# Side-chain swaps in a nanobody against a DUF3553 protein

The target was a DUF3553 domain-containing protein from unclassified Acidobacteriota. Its site spread across several strands, adjoining loops and a short helix, mixing aromatic and aliphatic side chains with arginines.

Target sequence: MFGYSVGDRVSQAQYGHGTITARNDHHTVIDFDEHGCRTFATRLVRLERSSTSAPSKPVRAKRRAPRRAQLA

Starting nanobody (VHH): QVQLVESGGGLVQAGGSLRLSCAASGSLGRDHTEGWYRQAPGKQRELVAVIDDDGRRVYADSVEGRSTISSDNAKNTVYLQLSSLKPEDTAVYYCNAMVFPASRPQRFFEYWGQGTQVTVSS

Predicted starting complex, target first:
């Protein structure tokens, strides 16, 4: 978990590749390429680094991405 | 398997309030998050609010100050109180839970409710 920052490309075993959009000690928000935005408790989510690039457009329409909470 | 059942949606006048409920069919255990997402016609599903098993909460900017998420662990129920409702809050609201079993720490189960319609008239 240490060293993950906003913008990092990550992989989660069930949802695949995504981009961290917000993170603190309590919550990690990830915009998954194939599944959209999800909010995890930071202590629960298990991630690996991903060498993939984020899509320039999501496979879903990007016009109305969910708002992400900014976490303290 | 956990089932999530939403209730509390309906038609409400602008400026009004609603409380949405999401009852789980059983305890989600110690390691879970619960939340609400919404989807208006022609738009992508968006976060509304999330609460974790420690009671920490996250709100989308669009509803901050107008919403409160809370839980009643004795009833396995999570509530979303919406106030000062606007026509742009019209959407289907979905309850979500993510459960992280201790025996499989790299895995989680995700559950969605069927959705409940909230319609805010001007």
């Amino acid at each position: 978990m240490f060293g993950y920052s906003v913008g990092d490309r990550v992989s989660q075993a069930q949802y695949g590749h995504g981009t961290i959009t917000a993170r603190n000690d309590h919550h990690t928000v990830i915009d998954f390429d194939e599944h959209g935005c999800r909010t995890f408790a930071t202590r629960l989510v298990r991630l690996e680094r991903s060498s993939t690039s984020a899509p320039s457009k999501p496979v879903r329409a990007k016009r109305r991405a969910p708002r992400r909470a900014q976490l303290a | 398997q956990v089932q999530l059942v939403e209730s509390g949606g309906g038609l409400v006048q602008a400026g009004g309030s609603l409380r949405l409920s999401c009852a789980a069919s059983g305890s989600l255990g110690r390691d879970h998050t619960e939340g609400w997402y919404r989807q208006a016609p022609g738009k992508q599903r968006e976060l509304v609010a999330v609460i974790d098993d420690d009671g920490r909460r996250v709100y989308a900017d669009s509803v901050e100050g107008r919403s409160t998420i809370s839980s009643d662990n004795a009833k396995n129920t999570v509530y979303l109180q919406l106030s000062s409702l606007k026509p742009e809050d019209t959407a289907v609201y979905y309850c979500n839970a993510m459960v992280f079993p201790a025996s499989r720490p790299q895995r989680f189960f995700e559950y969605w409710g069927q959705g409940t319609q909230v319609t805010v008239s001007s």

Residues are numbered sequentially along each chain, not by an antibody scheme. All structures and binding effects were computed rather than measured, and may be mistaken.

Initially, binder Asp31, Asp53 and Asp54 formed salt bridges with target Arg43, while other CDR2 residues met target His26, His27 and Thr39. In CDR3, Met98, Phe100 and Phe108 gathered around target Phe40, and Glu110 engaged target Tyr15 and Arg38. Each variant was made from, and compared with, the best design so far, called the template.

## 1. R56S and V58L

For R56S with V58L, predicted affinity was classed as improved. In CDR2, serine kept arginine's hydrogen bond and packing with target His26, and leucine, like valine, rested against target His27. The pose shifted, but the unchanged partners did not explain the gain. Both swaps entered the template.

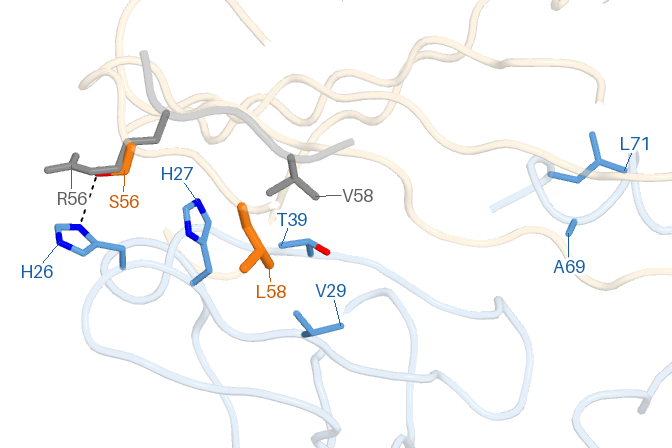
R56S and V58L near target His26, His27 and Val29, with old side chains gray, new ones orange and target residues blue. In every panel, a dashed line is a polar contact in that particular model; the text goes by what most predictions agree on, which may be fewer bonds.

## 2. Q106P

The expectation for Q106P was stronger binding. This CDR3 position lay against target Arg46 before and after, and in the shifted pose binder Glu110 added packing with target Tyr15. Proline restricts the backbone and may have steadied the loop. It was carried forward.

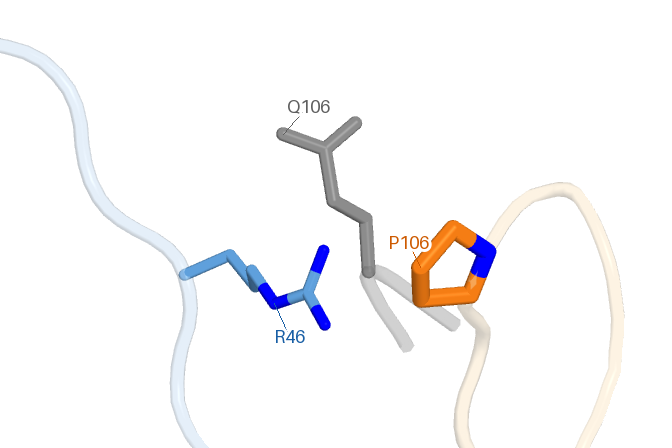
Q106P beside target Arg46.

## 3. F100I, R107M and F108R

Once F100I, R107M and F108R were in CDR3, modelled affinity was far lower. Ile100 preserved contact with target Phe40 and Leu44, and Met107 lost only a marginal touch on target Gln14. Arg108, however, gave up phenylalanine's packing against target Gln12, Gln14, Tyr15 and Phe40, along with its backbone hydrogen bond to Gln14. A charge plausibly suited this partly aromatic patch poorly, although no swap was isolated. The template stood.

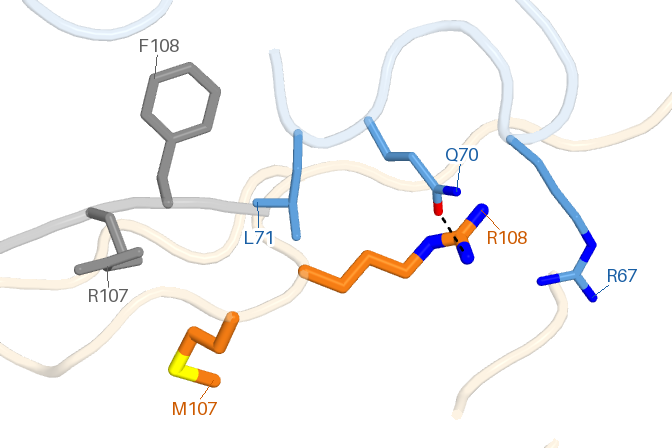
F108R and R107M with target Arg67, Gln70 and Leu71.

## 4. D53V, S56T and F108I

According to the model, D53V, S56T and F108I together probably left affinity about the same. Val53 lost the salt bridge to target Arg43, and Thr56 leaned on target His26 and His27 without serine's hydrogen bond. Ile108 still held target Gln14 and Phe40 but released Gln12 and Tyr15, while binder Met98 reached target Tyr15 and Arg38. The lost contacts seemed dispensable or compensated, and the swaps were not retained.

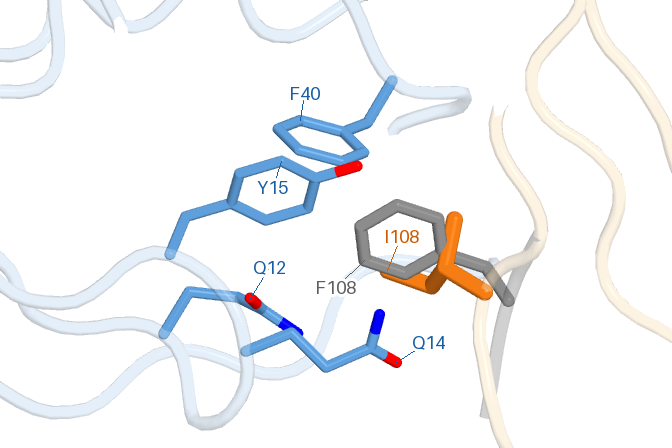
F108I among target Gln12, Gln14, Tyr15 and Phe40.

## 5. D52W

Incorporating D52W was predicted to reduce affinity sharply. The CDR2 aspartate had hydrogen-bonded to target His27; tryptophan kept only the packing there and also touched target Ala41. Its bulk may have forced a less favorable pose, despite a new hydrogen bond from binder Asp54 to target His26. The template kept Asp52.

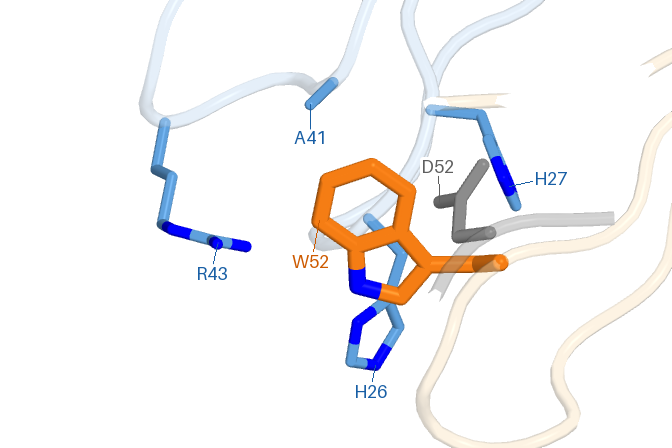
D52W near target His26, His27, Ala41 and Arg43.

## 6. E110V

On examination, E110V greatly impaired computed binding. The CDR3 glutamate had supplied a hydrogen bond to target Tyr15 and a salt bridge to target Arg38, neither of which a valine side chain can make. The variant could not be placed reliably, suggesting that these bonds anchored the complex. Glu110 stayed.

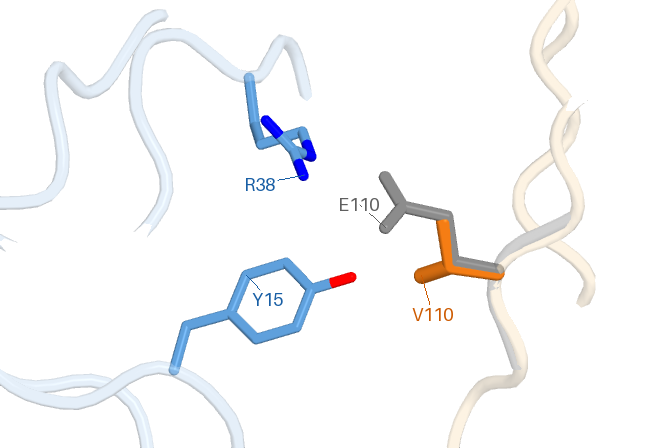
E110V, overlaid on the template's pose, with target Tyr15 and Arg38.

## 7. L58K

For L58K, predicted affinity was classed as severely compromised. The CDR2 leucine had rested on target His27, whereas lysine yielded no dependable pose. A flexible, charged side chain was presumably a poor substitute for nonpolar packing against that ring. The template kept Leu58.

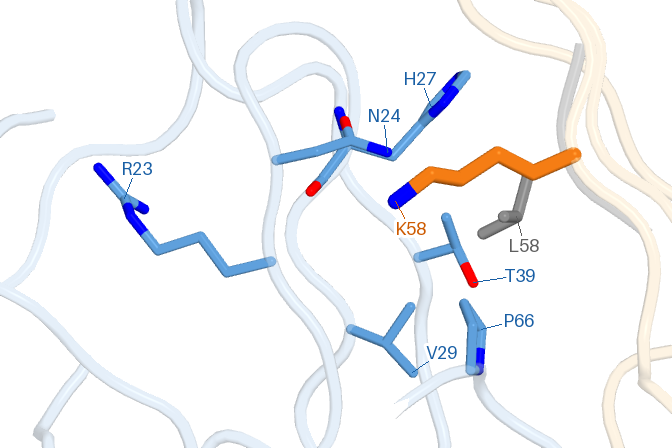
L58K, overlaid on the template's pose, near target Asn24, His27 and Val29.

## 8. P106Y and F108Y

The expectation for P106Y with F108Y was weaker binding. Tyr106 left target Arg46 and only grazed target Gln14. Tyr108 retained target Gln14 and Phe40 but exchanged Gln12 and Tyr15 for Val45 and a hydrogen bond to the Leu44 backbone. Binder Asp52 also lost its hydrogen bond to target His27. Either the missing proline or the added hydroxyl at 108 could have been responsible, and neither swap was kept.

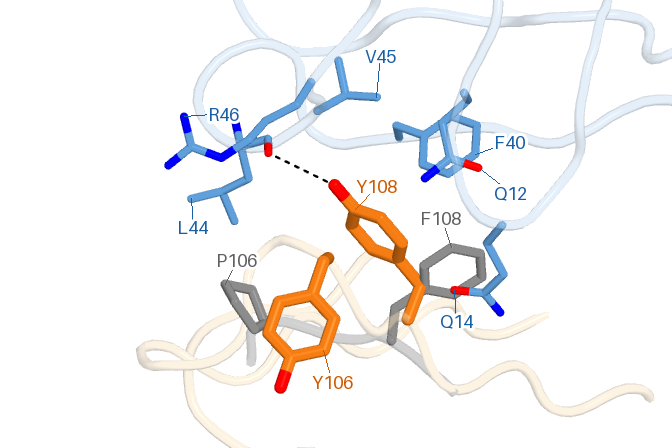
P106Y and F108Y near target Gln14, Phe40, Leu44 and Arg46.

## 9. S56N and E110T

Once S56N and E110T were in the sequence, modelled affinity was lower. The nanobody adopted a different pose, in which Asn56 abandoned target His26 and merely brushed target Leu44. Thr110 made no lasting contact, consistent with a short, neutral side chain failing to hold target Tyr15 and Arg38, though S56N may have contributed. The template was unchanged.

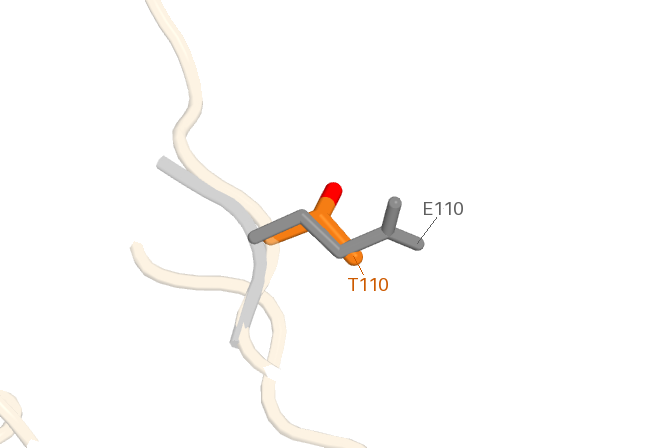
E110T, with no target residue close enough to be drawn.

## 10. T33V, R57T and S103P

According to the model, T33V, R57T and S103P together probably raised affinity. In CDR1, threonine had skimmed target Thr39 and Ala41, whereas the similarly sized but nonpolar valine settled against target His27 and Ala41. Binder position 57 still grazed target His27, and position 103 still lacked a steady partner.

As the pose shifted, binder Leu47 and Met98 gained target Val29 and Arg38, respectively, while binder Asp52 lost target His27 and binder Asp53 lost its salt bridge. Better nonpolar packing may have outweighed those losses, but no single swap could be credited. All three joined the template.

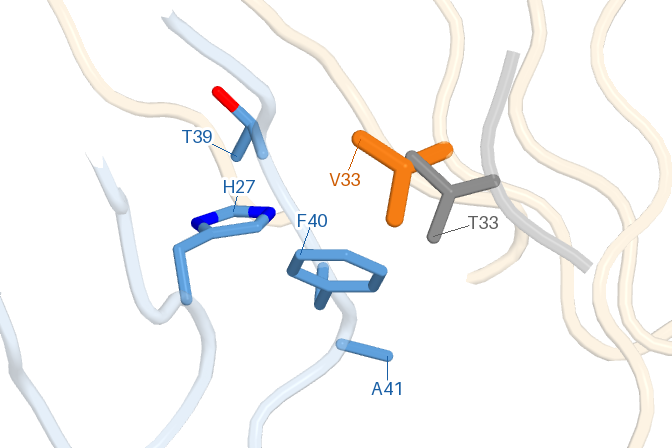
T33V beside target His27, Thr39, Phe40 and Ala41.

## 11. S56D

Incorporating S56D was predicted to leave affinity essentially unaltered. Aspartate reproduced serine's hydrogen bond and packing with target His26, so the added charge apparently offered little. Extra packing elsewhere, including binder Leu58 against target Val29, brought no clear benefit. Ser56 remained.

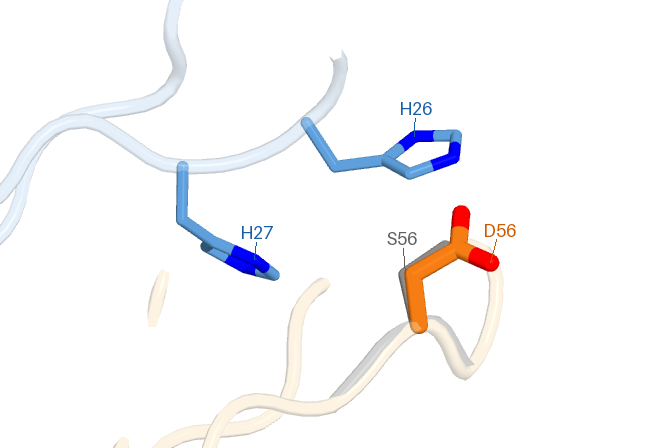
S56D beside target His26 and His27.

## 12. V33M and L58A

On examination, V33M with L58A greatly weakened computed binding. Val33 and Leu58 had both pressed against target His27, with Val33 also meeting target Ala41, and the variant had no trustworthy pose. Methionine may have crowded the site, or alanine may have left a gap. Both swaps were discarded.

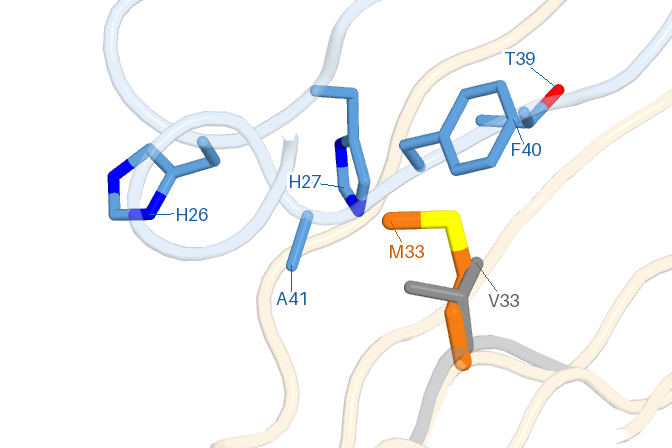
V33M, overlaid on the template's pose, near target His27, Thr39 and Ala41.

## 13. D31W and E110L

For D31W with E110L, predicted affinity was classed as much reduced. The swaps removed the acidic partners of target Arg43 and Arg38, respectively, and no reliable complex emerged. Given the result for E110V, losing glutamate might alone have sufficed, so the effect of tryptophan in CDR1 remained unknown. The template stood.

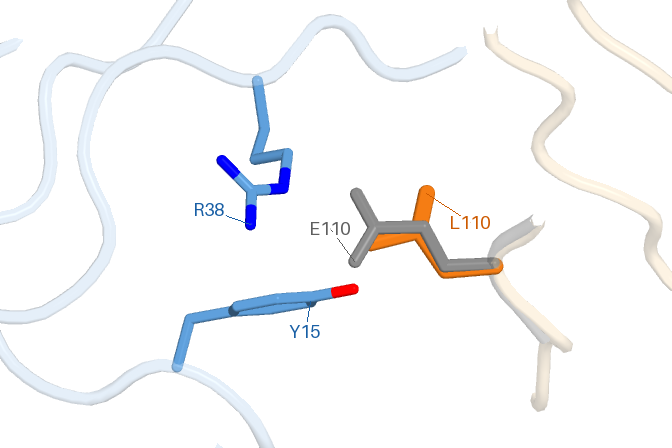
E110L, overlaid on the template's pose, with target Tyr15 and Arg38.

## 14. P101L

The expectation for P101L was stronger binding. The CDR3 proline had no steady partner, and leucine only lightly touched target Leu71 near the C-terminus. The benefit was perhaps indirect, since the shifted pose brought binder Val33, Leu58 and Trp112 against target Thr39, Val29 and Pro66, respectively. Leu101 was carried forward.

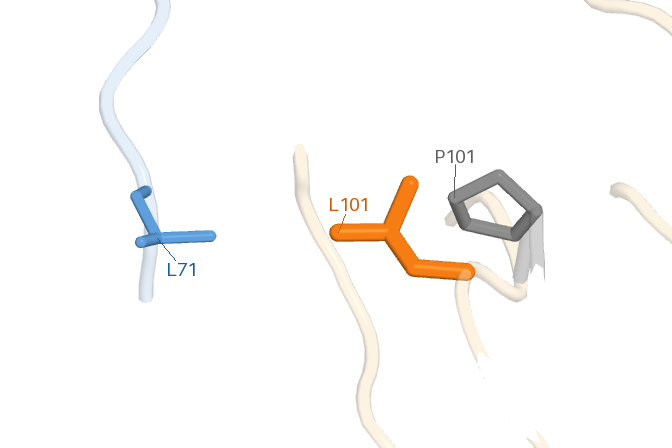
P101L beside target Leu71.

## 15. D52N and F109Y

Once D52N and F109Y were in the sequence, modelled affinity was lower. Asn52 added hydrogen bonds to target His27 and the His26 backbone, while Tyr109 in CDR3 moved from target Gln70 and Leu71 to Arg68. Despite gains elsewhere, binder Val33 lost target His27 and binder Leu58 lost target Val29. The new polar bonds may not have repaid that packing, but the swaps could not be separated. Neither was retained.

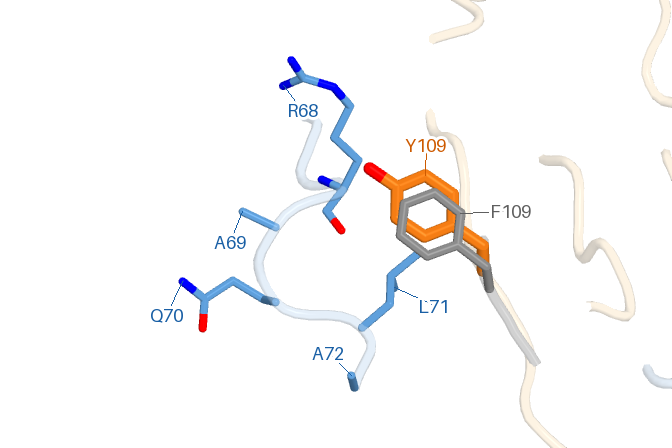
F109Y near target Arg68, Gln70 and Leu71.

## 16. S56A

According to the model, S56A probably made little difference to affinity. Alanine stayed against target His26 without serine's hydrogen bond, implying that the hydroxyl contributed little. Binder Trp112 also lost target Pro66 at no evident cost. The template kept serine.

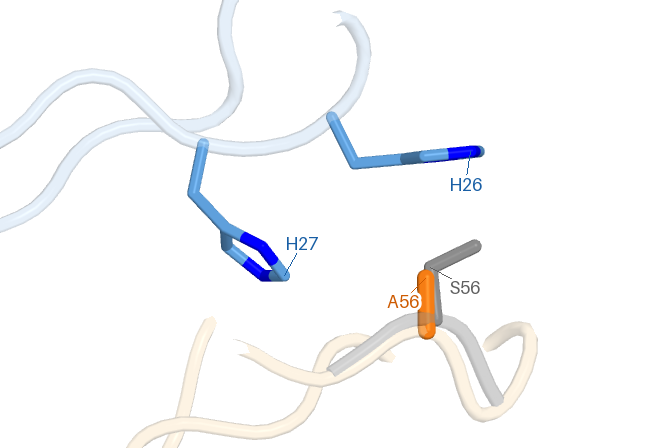
S56A beside target His26 and His27.

## 17. D52G

Incorporating D52G was predicted to leave affinity about level. Aspartate's packing against target His27 dwindled to a faint touch, and binder Ser56 lost its hydrogen bond to target His26. This tolerance suggested that tryptophan had suffered from its bulk rather than from the missing acid. Asp52 remained.

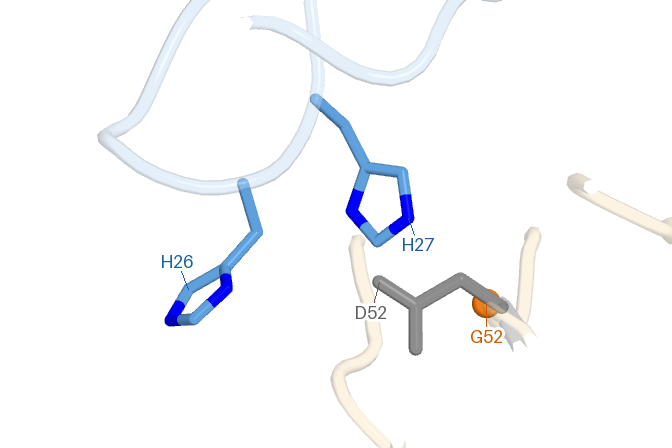
D52G beside target His26 and His27.

## 18. F100L

On examination, F100L scarcely moved computed binding. Leucine met target Leu44 as phenylalanine had, so an aliphatic side chain apparently sufficed at this CDR3 position. The template kept Phe100.

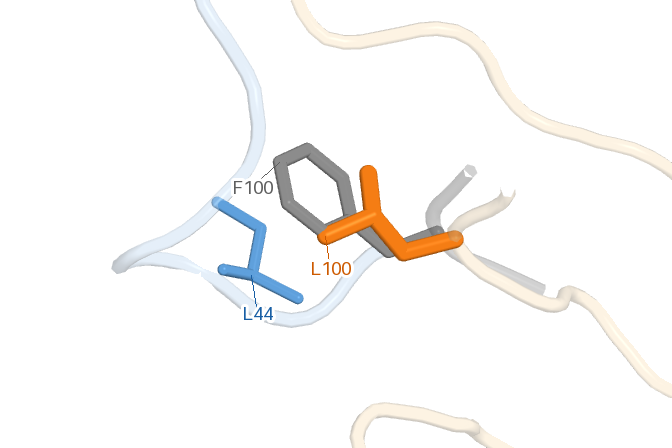
F100L beside target Leu44.

## The best design and what the target favored

The best design was variant 14, carrying T33V, R56S, R57T, V58L, P101L, S103P and Q106P. It was predicted to bind far better than the starting nanobody, through a confidently modelled interface.

Final sequence: QVQLVESGGGLVQAGGSLRLSCAASGSLGRDHVEGWYRQAPGKQRELVAVIDDDGSTLYADSVEGRSTISSDNAKNTVYLQLSSLKPEDTAVYYCNAMVFLAPRPPRFFEYWGQGTQVTVSS

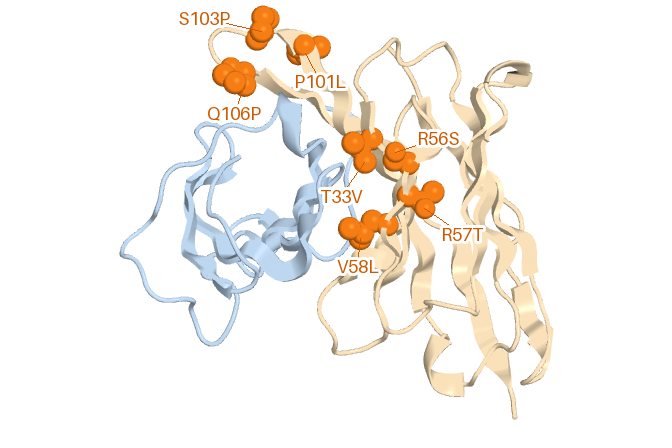
The final complex, with the target pale blue, the binder pale orange and side chains differing from the start as orange spheres.

The predictions most clearly favored glutamate at binder position 110, facing target Tyr15 and Arg38; every variant lacking it fared worse. They also favored medium-sized nonpolar residues, Val33 and Leu58, around target His27, and a hydrophobic residue at 108 against target Phe40, although much of that evidence came from combined swaps. Pro106 and Leu101 each helped alone, possibly by shaping CDR3. In the final model, binder Asp31 paired with target Arg43, framework Tyr37 hydrogen-bonded to target Thr39, and binder Met98 covered target Tyr15, Arg38 and Phe40, but none was tested singly.

Binder position 56 tolerated serine, alanine or aspartate, 52 accepted glycine, and 100 accepted leucine. The predictions argued against bulk at 52, lysine at 58, an uncharged residue at 110 and, less certainly, arginine at 108.